# Nanobody design against Hymenobacter KaiB

This site on KaiB, a circadian clock protein from Hymenobacter, poses a mixed chemical problem. A helix places hydrophobic side chains beside both an aspartate and an arginine, while a neighboring strand offers backbone hydrogen bonds. A binder has to cover the nonpolar surface while accommodating opposite charges.

Target sequence: MAEAATPLEEDLSFVPEYDLQLYIAGSSPTSMRALDNLRAICAQYLSGRHQLAVVDLHQHPERASEDEVLGVPMLLKKRPGLVRRLVGDLSNRDRVLKALGLL

Starting nanobody (VHH): QVQLQESGGGLVQAGGSLRLSCAASGSGLRPFGDGWYRQAPGKQRELLASIFSNGSTTYADSVKDRFTISRDNAKNTVYLQINSLKPEDTAVYYCNSLAEGASGDFRLYWGQGTQVTVSS

Folding the sequences together gives this model.
């Protein structure tokens, strides 16, 4: 199934500076707010500089312990720098920016 | 990989309307949530509206009565109907989509934007 990657494939040519994950609990209102808030921040500050994946713990409950999820929703910044975790709906913009190293 | 393409922008007189489209293509598309944003020159990009796979929608207060987000799942296309346009609505409008890739995670994809210009 695996195919050899070429050096010129877009995925191999671009490693986003920010590697972000958001852990959610289904389509709960708090999870949807967190997603809206995070996407707005990524659009405002990290356009072209990030990748974002969303992990739904209703679909992948094992990821909660594997990734040390402290609560839901939770932002995980895997890169750059130190790993940072921020629990909540991400409505405090300054707290999110500080966790991302943008303040 | 999912690709998004916005269309439907253009020049319109104040009071007019446009329907913006965001067509998604790629393998394994399973959208979870889509959003529309805009960015005027010198300003920060702002979230205008979101639509989720369960049908729920959200709107920014600034556009709540004038803009409507909707989705055609058969075409993998999200729309933003923008009515009663004002010169301050002039901006590049962007869509994004959280779509499930082959790995099962939802990944965020951005479009390249479409210009809307509202003349007074």
């Amino acid at each position: 199934m695996a195919e050899a990657a070429t050096p010129l494939e877009e995925d191999l040519s671009f490693v986003p500076e920010y590697d972000l994950q958001l852990y959610i609990a289904g389509s709960s209102p708090t999870s949807m707010r967190a997603l809206d808030n995070l996407r707005a921040i990524c659009a405002q500050y990290l356009s072209g500089r990030h990748q974002l994946a969303v992990v739904d713990l209703h679909q992948h409950p094992e990821r909660a312990s594997e990734d040390e999820v402290l609560g839901v929703p939770m932002l995980l910044k895997k890169r750059p720098g130190l790993v940072r975790r921020l629990v909540g709906d991400l409505s405090n913009r300054d707290r999110v920016l500080k966790a991302l190293g943008l303040l | 990989q999912v690709q998004l393409q916005e269309s439907g922008g253009g020049l319109v007189q104040a009071g007019g309307s446009l329907r913006l489209s965001c067509a998604a293509s790629g393998s394994g598309l399973r959208p979870f949530g889509d959003g529309w944003y805009r960015q005027a020159p010198g300003k920060q990009r702002e979230l205008l509206a979101s639509i989720f796979s369960n049908g729920s929608t959200t709107y920014a207060d600034s556009v709540k009565d004038r803009f409507t987000i909707s989705r055609d799942n058969a075409k993998n296309t999200v729309y933003l109907q923008i009515n009663s346009l004002k010169p301050e609505d002039t901006a590049v409008y962007y869509c994004n989509s959280l779509a499930e890739g082959a790995s099962g995670d939802f990944r965020l994809y951005w479009g390249q934007g479409t210009q809307v210009t509202v003349s007074s």

Residues are numbered sequentially along each chain, not by an antibody scheme. All structures and binding outcomes here are computer predictions, not measurements.

Initially, the nanobody's CDR1, CDR2 and framework rest mainly on the target helix, and CDR3 pairs with the strand at KaiB Leu52 and Val54. Each candidate is built from, and compared with, the current lead, the best design so far.

## Isoleucine in place of Ala99

Isoleucine in place of Ala99 in CDR3 gives a large predicted gain and becomes the current lead. Neither side chain steadily touches the target, though the nanobody's Trp110 now packs on KaiB His50. The branched side chain may support the loop's shape, but the contacts do not establish this.

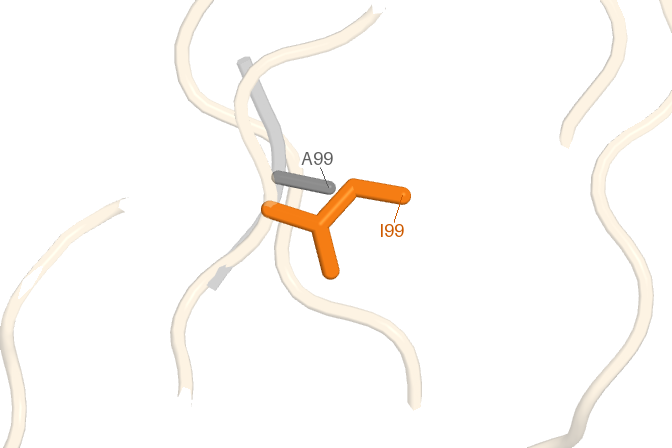
Isoleucine in place of Ala99, with the old side chain gray and the new one orange; target residues, blue in these close-ups, are too distant to appear here. The close-ups each come from a single predicted structure, whose polar contacts are dashed; the text goes by what most predictions agree on, which may be fewer bonds.

## Arginine in place of Ser50

Arginine in place of Ser50 in CDR2 is strongly disfavored by the calculation. The serine hydrogen-bonds to KaiB Asp36 and Arg39, whereas the candidate has no reliable placement. Arginine could pair with the aspartate, but is probably too long here and would bring positive charge near the target's arginine.

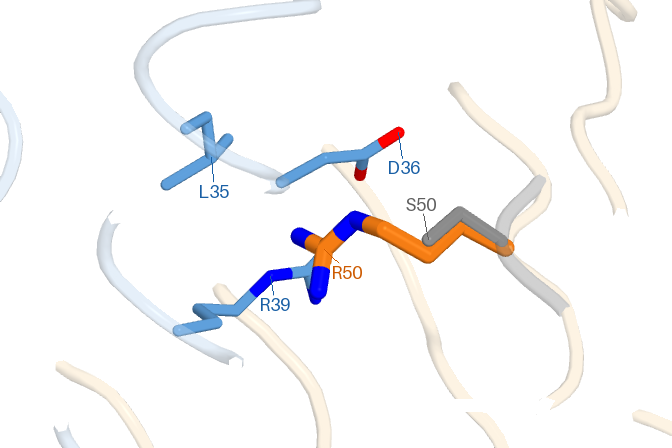
Arginine in place of Ser50, overlaid on the earlier pose beside KaiB Leu35, Asp36 and Arg39.

## Leucine in place of Phe106

With leucine in place of Phe106 in CDR3, predicted affinity is much lower. Phenylalanine pairs its backbone with KaiB Val54, and the candidate finds no dependable binding mode. Leucine has the same backbone groups, which suggests that the aromatic ring helps hold this segment in position.

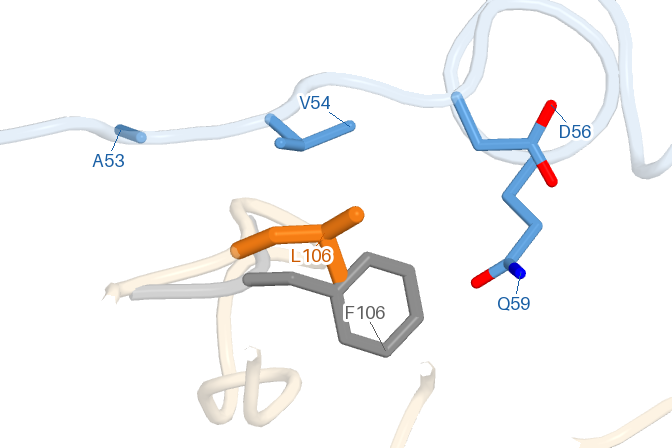
Leucine in place of Phe106, overlaid on the earlier pose near KaiB Ala53, Val54, Asp56 and Gln59.

## Tyrosine in place of Gly33

Tyrosine in place of Gly33 in CDR1 is far inferior by the score. The glycine only grazes KaiB Arg39, and the candidate's placement is uncertain. A ring may not fit, or the loop may need glycine's flexibility.

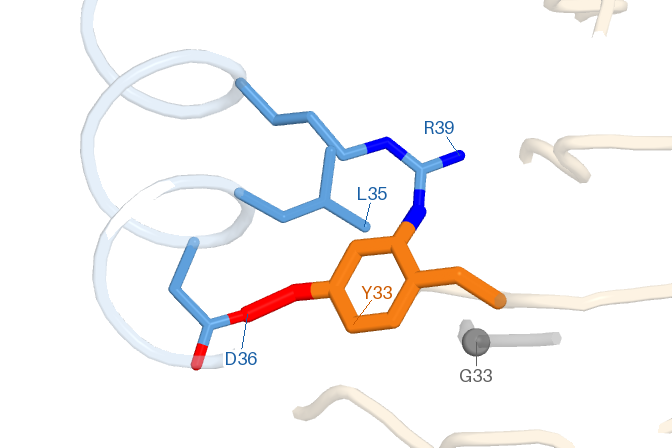
Tyrosine in place of Gly33, with KaiB Leu35, Asp36 and Arg39.

## Glutamine, asparagine and tryptophan at 32, 50 and 56

Glutamine in place of Phe32, asparagine in place of Ser50 and tryptophan in place of Ser56 together bring a large predicted loss. In the lead, Phe32 in CDR1 packs on KaiB Ile24 and Leu35, Ser50 bonds to the helix's charged pair, and Ser56 in CDR2 brushes KaiB Met32. No convincing complex emerges. Putting a polar group on the hydrophobic patch is a plausible cause, but the swaps cannot be separated.

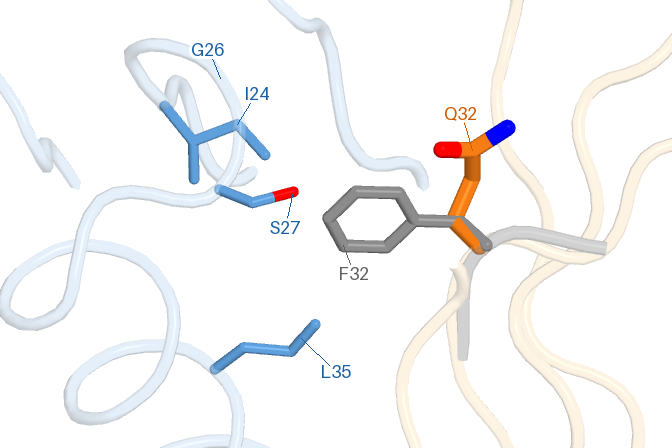
Glutamine in place of Phe32, overlaid on the earlier pose near KaiB Ile24, Gly26, Ser27 and Leu35.

## Tyrosine in place of Phe106

Tyrosine in place of Phe106 is predicted to bind much better and joins Ile99 in the current lead. It keeps the backbone bond to KaiB Val54, packs on that valine and hydrogen-bonds to KaiB Gln59. The framework's Arg45 also gains a backbone bond to KaiB Gln44. Tyrosine appears to preserve the useful ring while reaching a polar partner with its hydroxyl.

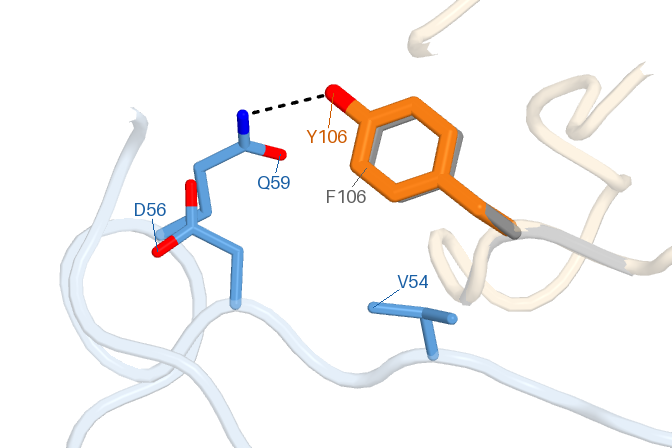
Tyrosine in place of Phe106, with KaiB Val54, Asp56 and Gln59.

## Tyrosine in place of Phe52

Tyrosine in place of Phe52 in CDR2 leaves predicted affinity about the same and is not kept. Both rings pack on KaiB Met32, Leu35 and Asp36, and tyrosine adds hydrogen bonds to the target's Asp36 and Arg39. The nanobody's Trp110, however, loses contact with KaiB His50. That loss, or the cost of displacing water, may offset the new bonds.

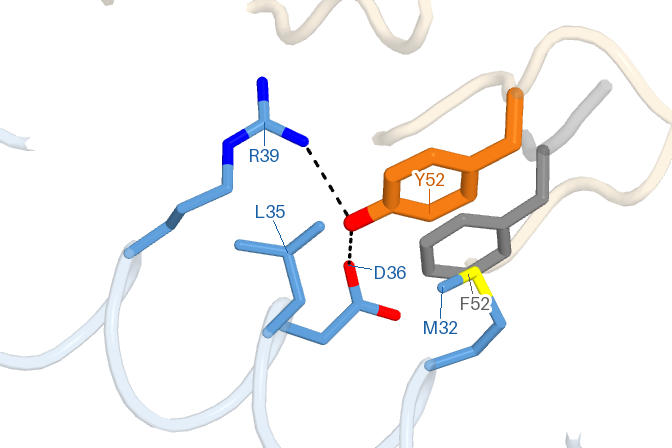
Tyrosine in place of Phe52, with KaiB Met32, Leu35, Asp36 and Arg39.

## Proline in place of Tyr106

The calculation strongly disfavors proline in place of Tyr106. The nanobody shifts to a different pose, with position 106 meeting KaiB Val72 instead of Val54 and Gln59. Proline has neither an aromatic ring nor a backbone NH, so it probably cannot sustain the original strand pairing.

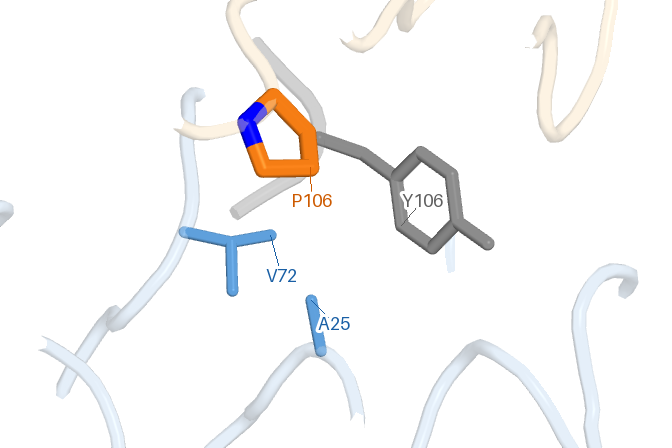
Proline in place of Tyr106, with the old binder overlaid on the new pose near KaiB Ala25 and Val72.

## Glutamate in place of Asp105

Glutamate in place of Asp105 in CDR3 is essentially tied by the score, so the lead stands. Both acids form a salt bridge with KaiB Arg63. The longer one also packs on the target's Ala53 and Val55 and hydrogen-bonds to its Gln21, without evident benefit.

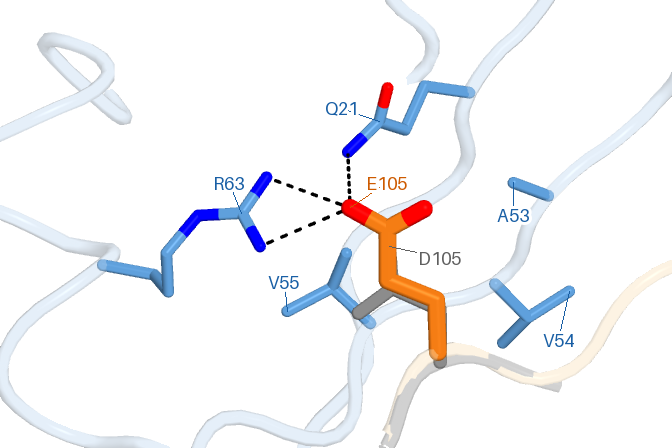
Glutamate in place of Asp105, with KaiB Gln21, Ala53, Val54, Val55 and Arg63.

## Valine in place of Ser56

Valine in place of Ser56 makes no clear difference to predicted binding and is set aside. A glancing contact with KaiB Met32 becomes hydrophobic packing, perhaps too peripheral to matter.

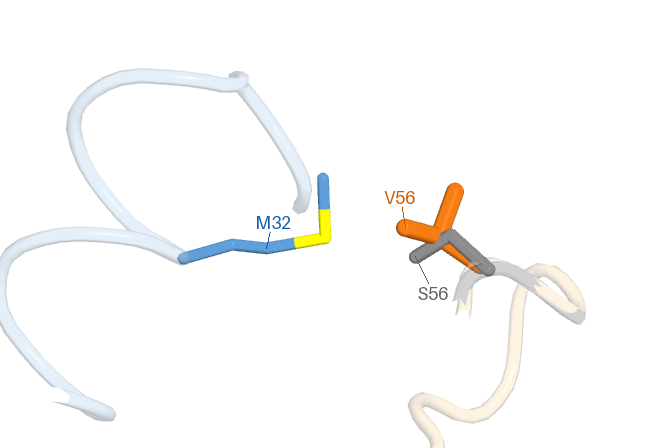
Valine in place of Ser56, with KaiB Met32.

## Valine in place of Phe52

Valine in place of Phe52 is predicted to bind worse. It still reaches KaiB Met32 but no longer packs on the target's Leu35 or Asp36, and the nanobody's Trp110 loses its hydrogen bond to KaiB His50. Since tyrosine is tolerated, this position seems to need a ring's breadth across the helix.

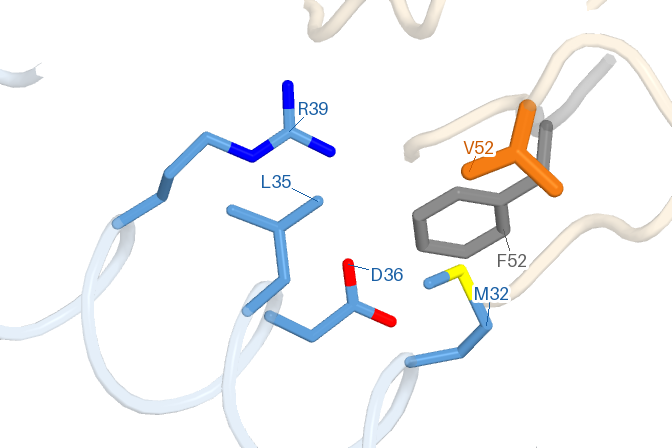
Valine in place of Phe52, with KaiB Met32, Leu35, Asp36 and Arg39.

## Glutamine, asparagine and isoleucine at 53, 103 and 108

With glutamine in place of Ser53 in CDR2, plus asparagine in place of Ser103 and isoleucine in place of Leu108 in CDR3, predicted affinity is far lower. The glutamine newly skims KaiB Gln59, while the asparagine loses a faint contact with KaiB His60. Isoleucine retains the packing and backbone bond with KaiB Leu52 and adds packing on KaiB Arg39. Farther away, the framework's Gln44 and Arg45 release the target's Gln44. The local contacts do not explain so large a loss.

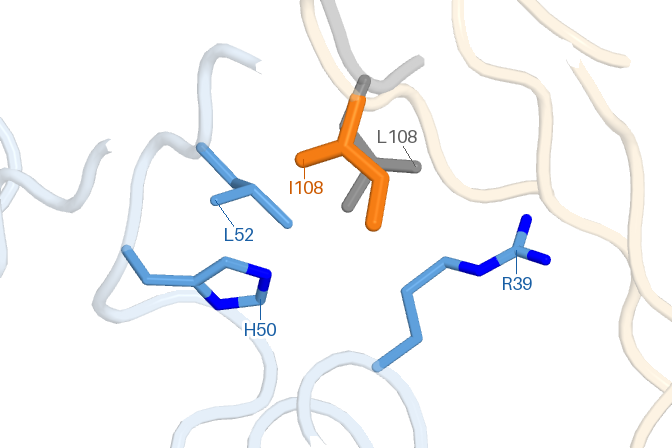
Isoleucine in place of Leu108, with KaiB Arg39, His50 and Leu52.

## Leucine, threonine and leucine at 34, 103 and 106

Leucine in place of Asp34 in CDR1, threonine in place of Ser103 and leucine in place of Tyr106 are far inferior by the score, with no trustworthy pose. The first two positions only lightly touch KaiB Arg39 and His60 in the lead, while Tyr106 engages KaiB Val54 and Gln59. Leucine at 106 also gives a large predicted loss alone, making it the likeliest cause.

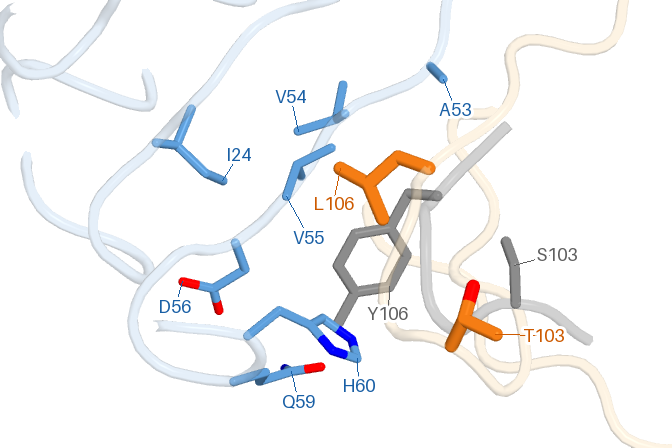
Leucine in place of Tyr106 and threonine in place of Ser103, overlaid on the earlier pose near KaiB Val54, Gln59 and His60.

## Leucine, lysine and threonine at 104, 107 and 108

A large predicted loss follows leucine in place of Gly104, lysine in place of Arg107 and threonine in place of Leu108, all in CDR3. In the lead, the glycine's backbone bonds to KaiB His60, the arginine brushes KaiB Leu52 and Ala53, and Leu108 pairs with KaiB Leu52. The candidate does not dock convincingly. Losing glycine could distort the loop, though no swap is isolated.

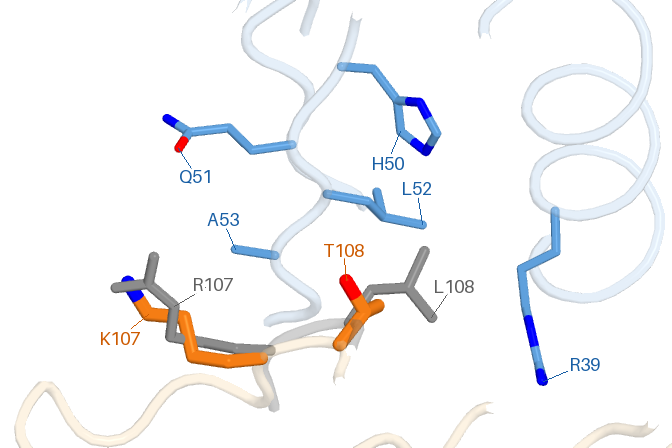
Threonine in place of Leu108 and lysine in place of Arg107, with KaiB Arg39 and His50 through Ala53.

## Leucine, glutamate and glutamate at 32, 105 and 108

Leucine in place of Phe32, glutamate in place of Asp105 and glutamate in place of Leu108 are favored by the calculation, and all three enter the current lead. Leu32 keeps the packing on KaiB Ile24 and Leu35 and extends it to KaiB Val54. Glu105 retains the salt bridge to KaiB Arg63 and packs on the target's Ala53 and Val55. Glu108 gives up the backbone bond to KaiB Leu52 but still packs there. It also hydrogen-bonds to KaiB His50, as the nanobody's Trp110 ceases to.

Glu105 alone is neutral, so the gain probably involves the other swaps, singly or in combination.

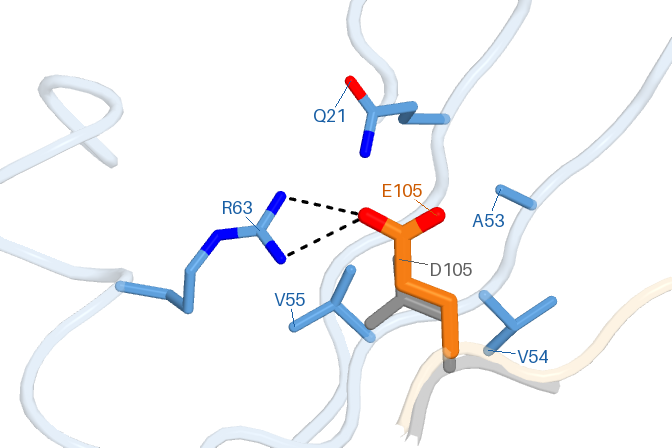
Glutamate in place of Asp105, with KaiB Gln21, Ala53, Val54, Val55 and Arg63.

## Tyrosine in place of Phe52, alongside Leu32

On this lead, tyrosine in place of Phe52 leaves the prediction essentially unchanged and is not adopted. It again preserves the ring's packing and adds hydrogen bonds to KaiB Asp36 and Arg39, while the nanobody's Arg45 loses its backbone bond to KaiB Gln44. The ring seems to matter more than the hydroxyl.

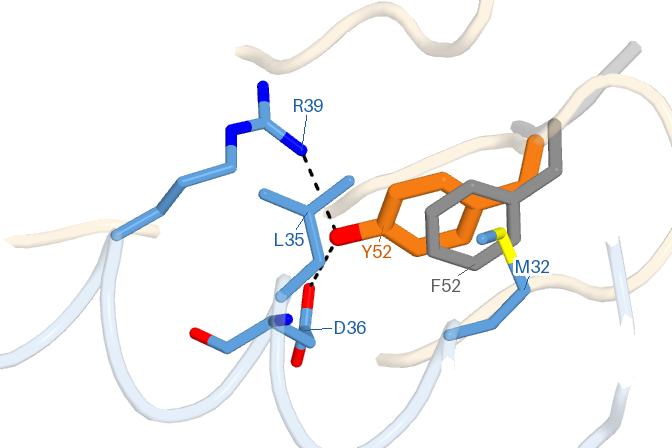
Tyrosine in place of Phe52, with KaiB Met32, Leu35, Asp36 and Arg39.

## Aspartate in place of Gly35

Aspartate in place of Gly35 in CDR1 lowers predicted affinity. Where glycine hardly meets KaiB Arg39, aspartate packs against it and forms a salt bridge, but also lies close to KaiB Asp36. Repulsion between the acids may outweigh the bridge, and the framework's backbone bond to KaiB Gln44 is lost too.

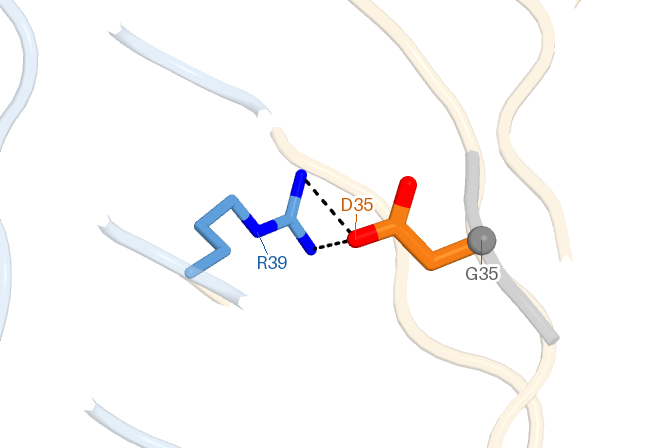
Aspartate in place of Gly35, with KaiB Arg39.

## What the target asks of a binder

The best design carries Leu32, Ile99, Glu105, Tyr106 and Glu108. It is predicted to bind far better than the starting nanobody, with a confidently modelled interface.

Final sequence: QVQLQESGGGLVQAGGSLRLSCAASGSGLRPLGDGWYRQAPGKQRELLASIFSNGSTTYADSVKDRFTISRDNAKNTVYLQINSLKPEDTAVYYCNSLIEGASGEYREYWGQGTQVTVSS

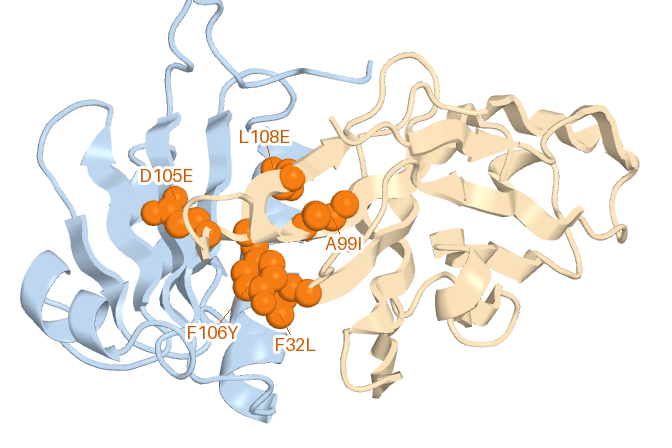
The final complex, with KaiB pale blue, the nanobody pale orange and the side chains that differ from the start as orange spheres.

Along the target strand, the predictions favor an aromatic residue at nanobody position 106, best of all a tyrosine that pairs with KaiB Val54 and reaches KaiB Gln59. Either acid at 105 serves KaiB Arg63. Isoleucine is preferred to alanine at 99 despite making no steady contact, and glutamate at 108 is supported only in combination.

Over the helix, they favor a ring at nanobody position 52 and a hydrophobic residue at 32 to cover the patch formed by KaiB Ile24, Met32 and Leu35. Near KaiB Asp36 and Arg39, they favor keeping the nanobody's small Ser50, Gly33 and Gly35.

The calculations argue against bulk or charge beside that charged pair, shrinking the ring at 52 to valine, and leucine or proline at 106. Extra contacts alone do not reliably raise predicted affinity.